Side-chain choices for a nanobody against a McjB C-terminal domain protein

The surface this nanobody covered was a patch of helices and neighboring loops on a Novosphingobium protein annotated as containing a microcin J25-processing protein McjB C-terminal domain. All structures and binding effects here were predicted from computer models, and none was measured.

Target sequence: MALLSRSNADFEPLERHYKTGLLVQSAGIEVPQTCGENNDGVHEVAPVSGNWRQALAFGAAFLKSRRDLKRRTARELLDRRPESLALPTKSVLPREVAARINGTIAQAALIFGTFDRCLPKALALSRLVLAHGYQPTIVFGVTGRPFSAHCWTRVGNVLLAESESRIRNYTPILAT

Starting nanobody: EVQLVESGGGLVQAGGSLRLSCVASGITYSDSPRAWYRQPPGNERDWVATIWDGVTYYADSVKGRFTVSRDNAKNTLYLQMNSLEPEDTATYYCWDSDSNIWGQGTLVTVSS

Predicted structure:
Amino acid sequence: MALLSRSNADFEPLERHYKTGLLVQSAGIEVPQTCGENNDGVHEVAPVSGNWRQALAFGAAFLKSRRDLKRRTARELLDRRPESLALPTKSVLPREVAARINGTIAQAALIFGTFDRCLPKALALSRLVLAHGYQPTIVFGVTGRPFSAHCWTRVGNVLLAESESRIRNYTPILAT
Amino acid sequence: EVQLVESGGGLVQAGGSLRLSCVASGITYSDSPRAWYRQPPGNERDWVATIWDGVTYYADSVKGRFTVSRDNAKNTLYLQMNSLEPEDTATYYCWDSDSNIWGQGTLVTVSS
């Protein structure tokens, strides 16, 4: 759907249309109540020491995703992800692998700064997770008054580089 | 037209070594993740190793025994398999992430 192909800052077109009331209320389009996603049972894992070479690859992928989003829509980039096709990758992420991935991202932040743009972060994190042989899911969530949108990455019920408290108030509308 | 062609499989005794090759054509995926997967007889495909931007990643079951590498001039992905065990018996597949294309597979049989 056109709304879901847009970022908010990374979703700028959705936010702009929501603020004017054009798409969400006038068209009645929302809705992915059929998403099936909810925040119950997802949990975060504390980081341990990660891998500096992987941290560099992650940071480079984040910067590339930020640049790509200036030229392409979020939908185009999501559709080009390898995980958008059925892959024989694992869907259960061991705690120790999750902790190392979170540590790798923390190490990358020491070099590249805070990863505060959620969609480029999610795109780069998807590649890192796939590189470890696991199946990532990017979840998009919204709040209503005032409107806010956010996205985060999980593997099974494990959150990566994201806190439970931050996502608690977002209603998932898409998991891809 | 992107194609991946694996070769180098065969029969080998436990403790032995093999080197698999995967030649890609129709390319410009030199900085994309490329991976080896394997499908043991009667089981699902399982991840083995990935190379992405010069960084290598390994499943725990092969770490220390297998080495993935890439020759960009030949557009070829390699898997050096040492200290082979019967549980390494599988069809090995090459995969390119950006095209999401698989090769045809090459059978490796490790006898005891």

Numbering ran sequentially along each chain, not by an antibody scheme. Substitutions always refer to the binder, and each variant was built on and compared with the reference, the best design up to that point.

The substitution set S32Y/Y57F/S97G outperformed the starting design in the predictions and became the reference. In CDR1, Ser32 had only grazed target Arg127, whereas Tyr32 packed against it and formed a hydrogen bond, a plausible source of the gain. In CDR2, Phe57 kept the tyrosine's contacts with target Gln54, Leu128, Ala131 and His132, while Gly97 in CDR3 loosened contact with target Pro82. Binder Asp98 switched its salt bridge from target Arg127 to Arg80, and binder Asp31 reached target Lys64.

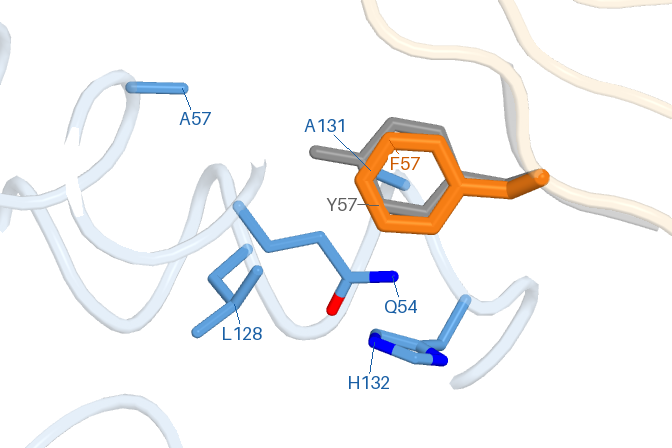
Y57F beside target Gln54, Ala57, Leu128, Ala131 and His132, with the old side chain gray, the new one orange and target residues blue. In every panel, a dashed line is a polar contact in that particular model; the text goes by what most predictions agree on, which may be fewer bonds.

Under F57W/W95F/G97T/D98A, predicted binding was far worse, and the binder could not be placed reliably. Ala98 could not keep the salt bridge to target Arg80, and Phe95 offered less surface than the tryptophan that had covered target Pro82, Leu87 and Leu130. Either loss may have mattered.

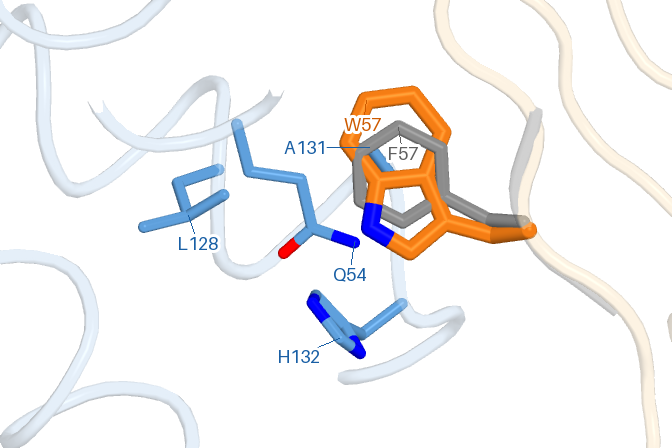
F57W with target Gln54, Leu128, Ala131 and His132.

Carrying P33A/D53P/F57L, the binder was predicted to bind far worse than the reference, with no dependable placement. Binder Pro33 and Phe57 had both rested on target Ala131. I suspect that losing their rings weakened this packing, although Pro53 could also have distorted CDR2.

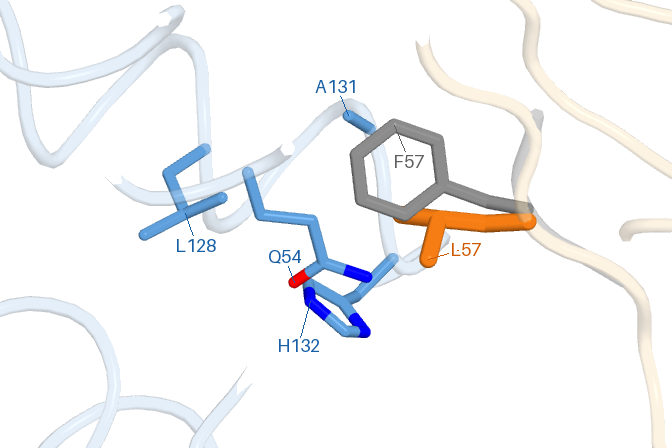
F57L overlaid on the earlier pose, with target Gln54, Leu128, Ala131 and His132.

D31W/Y32D/F57Y/N100M underperformed the reference by a large predicted margin. The binder shifted on the target: Trp31 no longer packed against target Lys64, Asp32 had no lasting partner, Tyr57 lost target Leu128, and Met100 left target Pro82. The salt bridge from binder Asp98 to target Arg80 also disappeared.

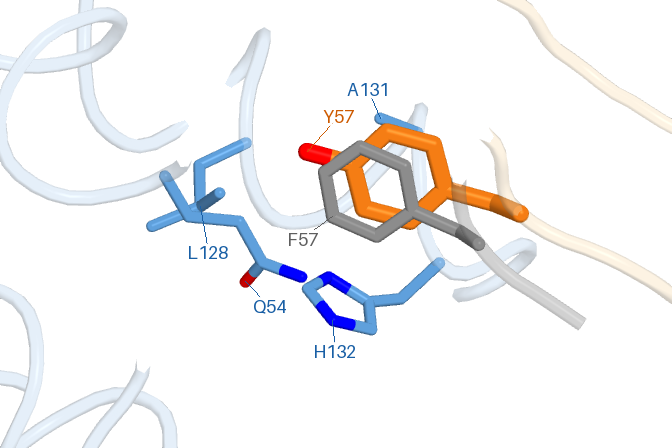
F57Y near target Gln54, Leu128, Ala131 and His132.

With D31N/W52Q/N100D, modelled binding was far worse and the binding orientation was uncertain. In CDR2, Trp52 had spanned target Ala57, Ala61, Arg127, Leu128 and Ala131. A smaller, polar glutamine seemed a poor match for that mostly nonpolar patch, though it was not tested alone.

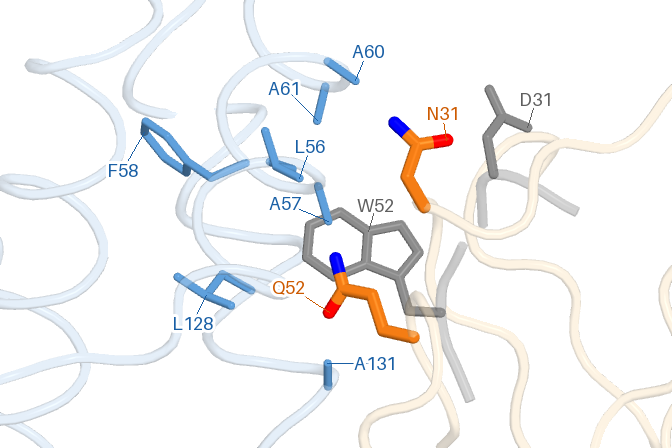
W52Q/D31N with target residues including Ala57, Ala61, Leu128 and Ala131.

Carrying T50E/F57Y/G97E/N100D, the binder was expected to bind far worse, and no trustworthy complex emerged. In CDR2, Thr50 had packed against target Ala131 and hydrogen-bonded to its backbone. Glutamate may have been too long there, and the other new acids replaced residues beside nonpolar target Pro82.

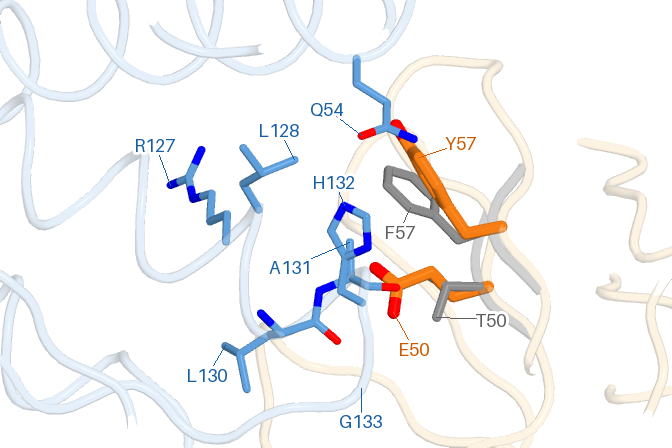
F57Y/T50E overlaid on the earlier pose, with target residues including Leu128, Ala131 and His132.

D53E/F57R fell far below the reference in the predictions, without a reliable placement. Binder Asp53 had only brushed target Ala57 and Ala60, so I suspect the arginine more. It replaced an aromatic ring lying against target Leu128 and Ala131, neither of which could compensate a charge.

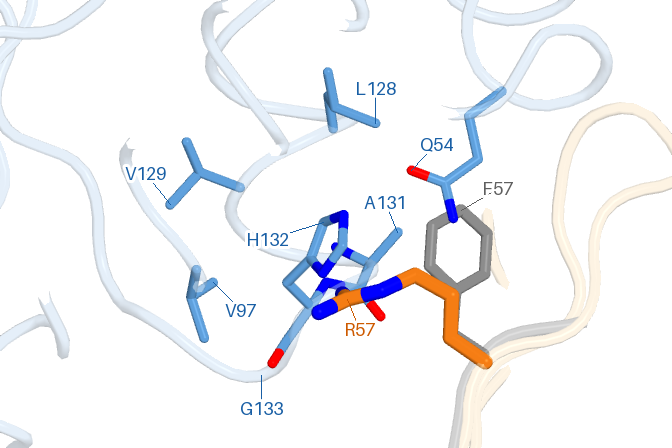
F57R overlaid on the earlier pose, with target residues including Gln54, Leu128, Ala131 and His132.

Under Y32S/W52D/F57Y/N100S, computed binding was far worse. Asp52 formed a salt bridge with target Arg127 but gave up the tryptophan's broad packing, and Ser32 lost hold of that arginine. Tyr57 kept the same neighbors, while binder contacts with target Lys64 and Arg80 vanished. The new ion pair apparently could not cover these losses.

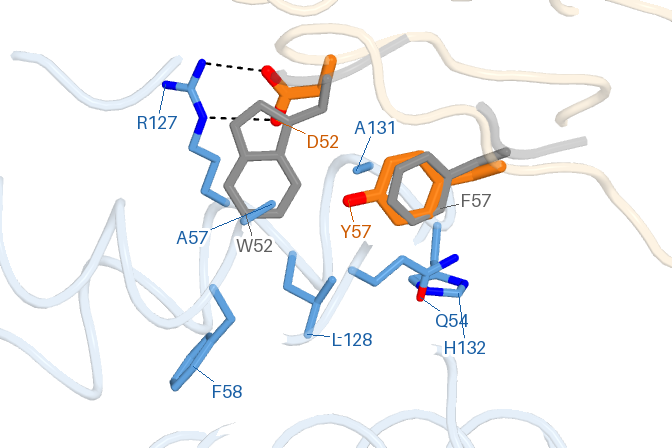
F57Y/W52D with target residues including Ala57, Arg127, Leu128 and Ala131.

Carrying Y32D/D98P, the binder was predicted to bind worse than the reference. Asp32 traded the tyrosine's packing and hydrogen bond for a salt bridge with target Arg127, while Pro98 gave up the salt bridge to target Arg80 and hardly reached it. The cost could have come from either site.

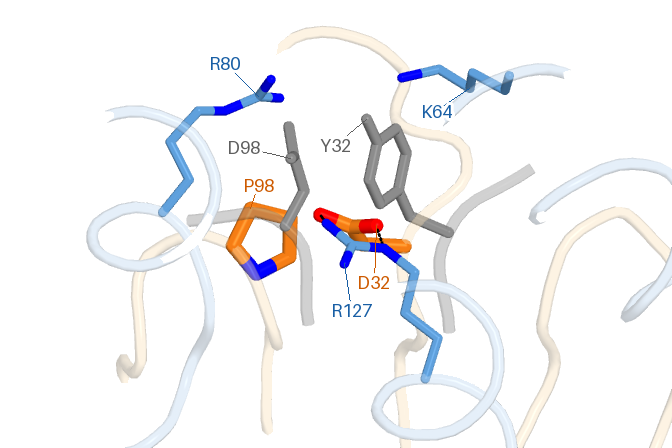
Y32D/D98P with target Lys64, Arg80 and Arg127.

G97S/D98Y outperformed the reference in the predictions and was carried forward. Ser97, the original residue, made only glancing contact with target Arg80. Tyr98 replaced the salt bridge to that arginine with a hydrogen bond and packing. Tyrosine probably suited it because the ring can lie along an arginine side chain while the hydroxyl supplies a polar partner.

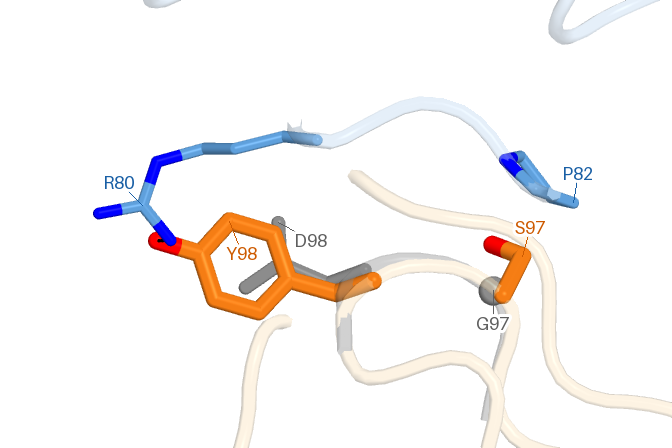
D98Y/G97S with target Arg80 and Pro82.

Under P33S/D53N/F57Q, predicted binding was far worse, with no well-defined arrangement. Binder Pro33 had packed against target Arg127 and Ala131, and binder Phe57 against Leu128 and Ala131. Polar replacements probably covered that patch poorly.

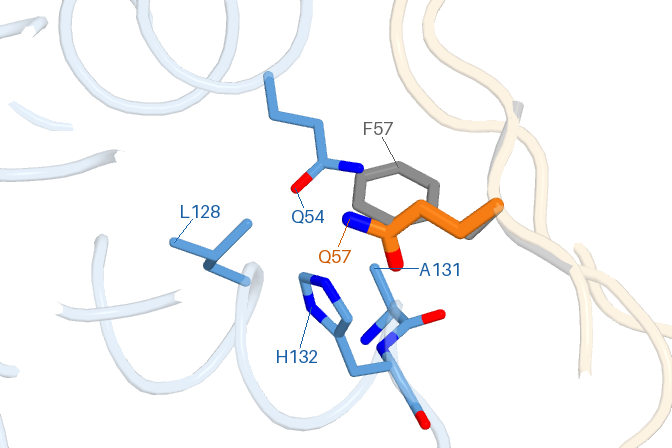
F57Q overlaid on the earlier pose, with target Gln54, Leu128, Ala131 and His132.

Carrying D31Q/P33Q/W52F, the binder was expected to bind far worse and could not be positioned with confidence. Gln31 removed the charge that had by then paired with target Lys64. Phe52 stayed aromatic but was smaller than tryptophan, and with Pro33 also replaced, its own effect remained unclear.

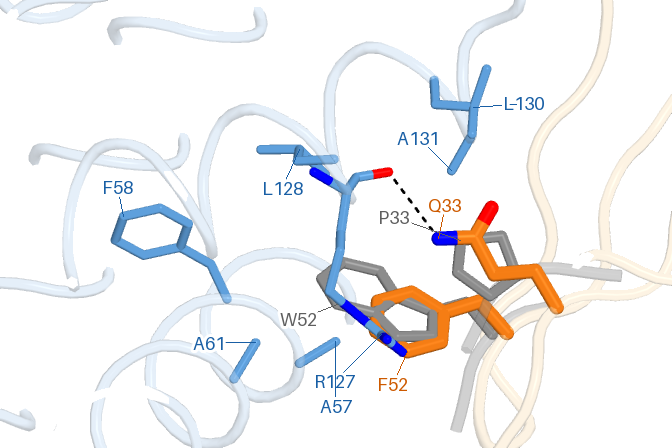
W52F/P33Q with target residues including Ala57, Ala61, Arg127 and Ala131.

D31Q/Y32E/W52E/F57W underperformed the reference by a wide computed margin, again leaving the placement uncertain. Both aromatics that had packed against target Arg127 became glutamates, and the partner for target Lys64 lost its charge. Opposite charge alone seemed insufficient around that arginine.

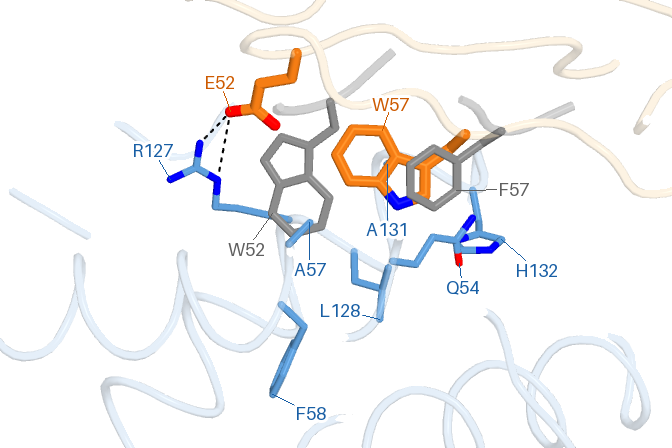
F57W/W52E with target residues including Gln54, Arg127, Leu128 and His132.

Under T28I/S30D/D53L/T56P, predicted binding was better, and this variant became the reference. Leu53 packed against target Ala57, which the aspartate had only skimmed, so a nonpolar match there was the most visible explanation. Pro56 lightly touched target Arg53 and Gln54 and may have stiffened CDR2. Binder positions 28 and 30 made no lasting contact before or after. The gain came even though binder Asp31 moved near the like-charged target Asp68.

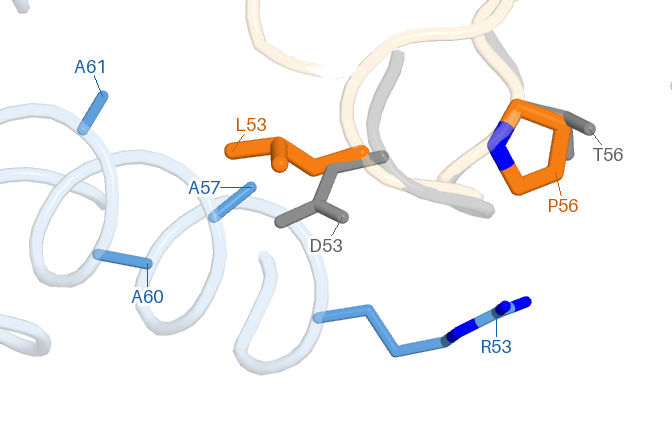
D53L/T56P with target Arg53, Ala57, Ala60 and Ala61.

Carrying D31H/T50Y/G54D/Y98Q, the binder was predicted to bind far worse, without a credible placement. The substitutions removed Asp31, by then paired with target Lys64 and Arg127, and the ring against target Arg80. Tyr50 may have crowded target Ala131, and Asp54 may have disturbed the backbone hydrogen bond that glycine had made to target Arg53.

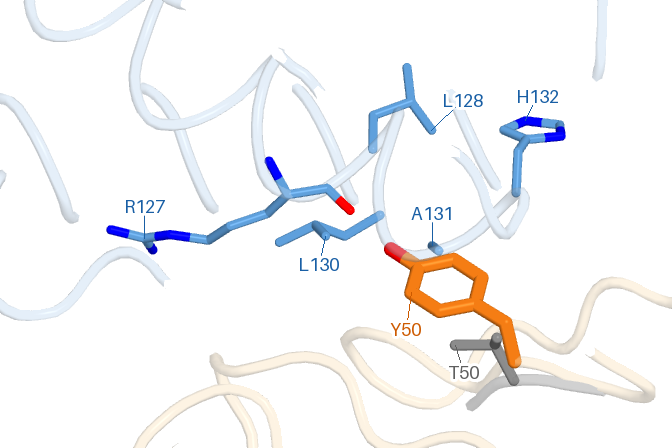
T50Y overlaid on the earlier pose, with target residues including Arg127, Ala131 and His132.

S97A/N100S roughly matched the reference in the predictions and was not kept. Ala97 still grazed target Pro82, and Ser100 kept packing against it while losing target Leu85. These CDR3 positions seemed tolerant of small side chains.

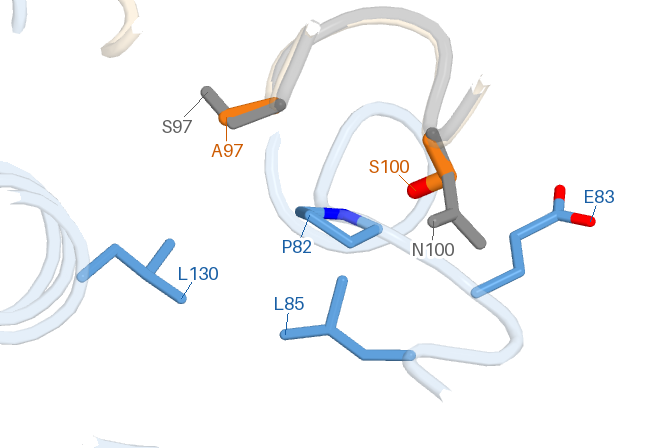
N100S/S97A with target Pro82, Glu83, Leu85 and Leu130.

Under T50M/G54Y/W95L/S97F, modelled binding was far worse. Phe97 gained packing against target Pro82, Leu87 and Leu130, but Leu95 scarcely reached Leu87, where tryptophan had covered both it and Leu85. Met50 and Tyr54 lost the hydrogen bonds to target Ala131 and Arg53, respectively. Binder Pro33 also left target Arg127, and framework Arg45 left target Pro88. The added hydrophobic contact apparently did not make up for all this.

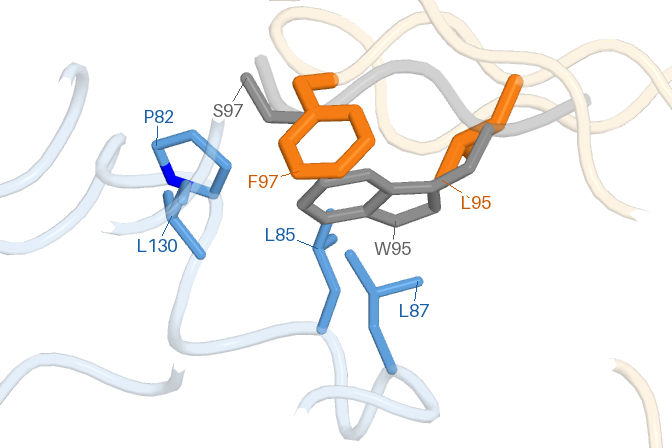
S97F/W95L with target Pro82, Leu85, Leu87 and Leu130.

Carrying Y32F/P33K/L53I/P56N, the binder was predicted to bind far worse than the reference. Phe32, lacking the hydroxyl, had no stable contact with target Arg127, and Lys33 put a positive charge beside that arginine. Ile53 still packed against target Ala57 and Asn56 stayed peripheral, so the CDR1 changes looked the likelier cause. Binder Trp52 and Trp95 also lost some packing.

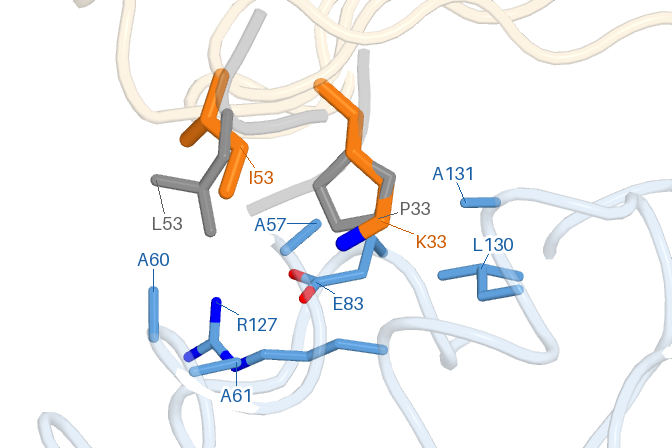
P33K/L53I with target residues including Ala57, Arg127 and Ala131.

The best design overall carried T28I/S30D/S32Y/D53L/T56P/Y57F/D98Y. It was predicted to bind far better than the start, with a confidently modelled interface.

Final nanobody: EVQLVESGGGLVQAGGSLRLSCVASGIIYDDYPRAWYRQPPGNERDWVATIWLGVPFYADSVKGRFTVSRDNAKNTLYLQMNSLEPEDTATYYCWDSYSNIWGQGTLVTVSS

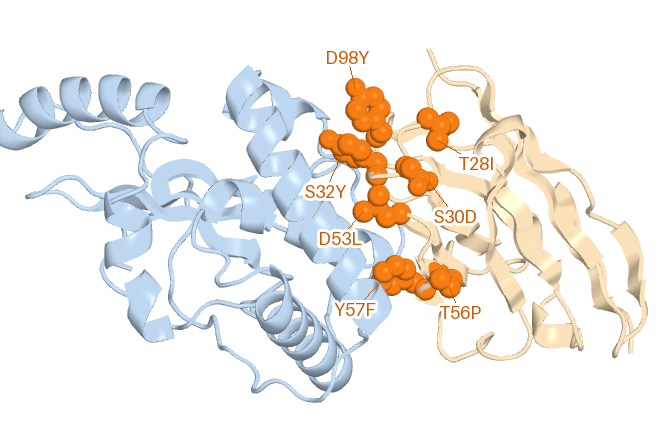
The final complex, with the target pale blue, the binder pale orange and side chains differing from the start as orange spheres.

Since substitutions always came in groups, the preferences at individual positions remained inferences. The predictions favored covering the helical patch around target Ala57, Leu128 and Ala131 with binder Trp52 and Phe57, flanked by Pro33 and a nonpolar Leu53. They favored tyrosines at binder positions 32 and 98, packing against and hydrogen-bonding to target Arg127 and Arg80, and an acidic Asp31 by target Lys64. Compact Thr50 and Gly54 supplied hydrogen bonds, Trp95 covered target Leu85 and Leu87, and positions 97 and 100 accepted small residues. The predictions argued against shrinking the tryptophans, putting polar or charged side chains at 52 or 57, adding bulk at 50 or 54, placing a positive charge beside target Arg127, and trading aromatic packing for a salt bridge.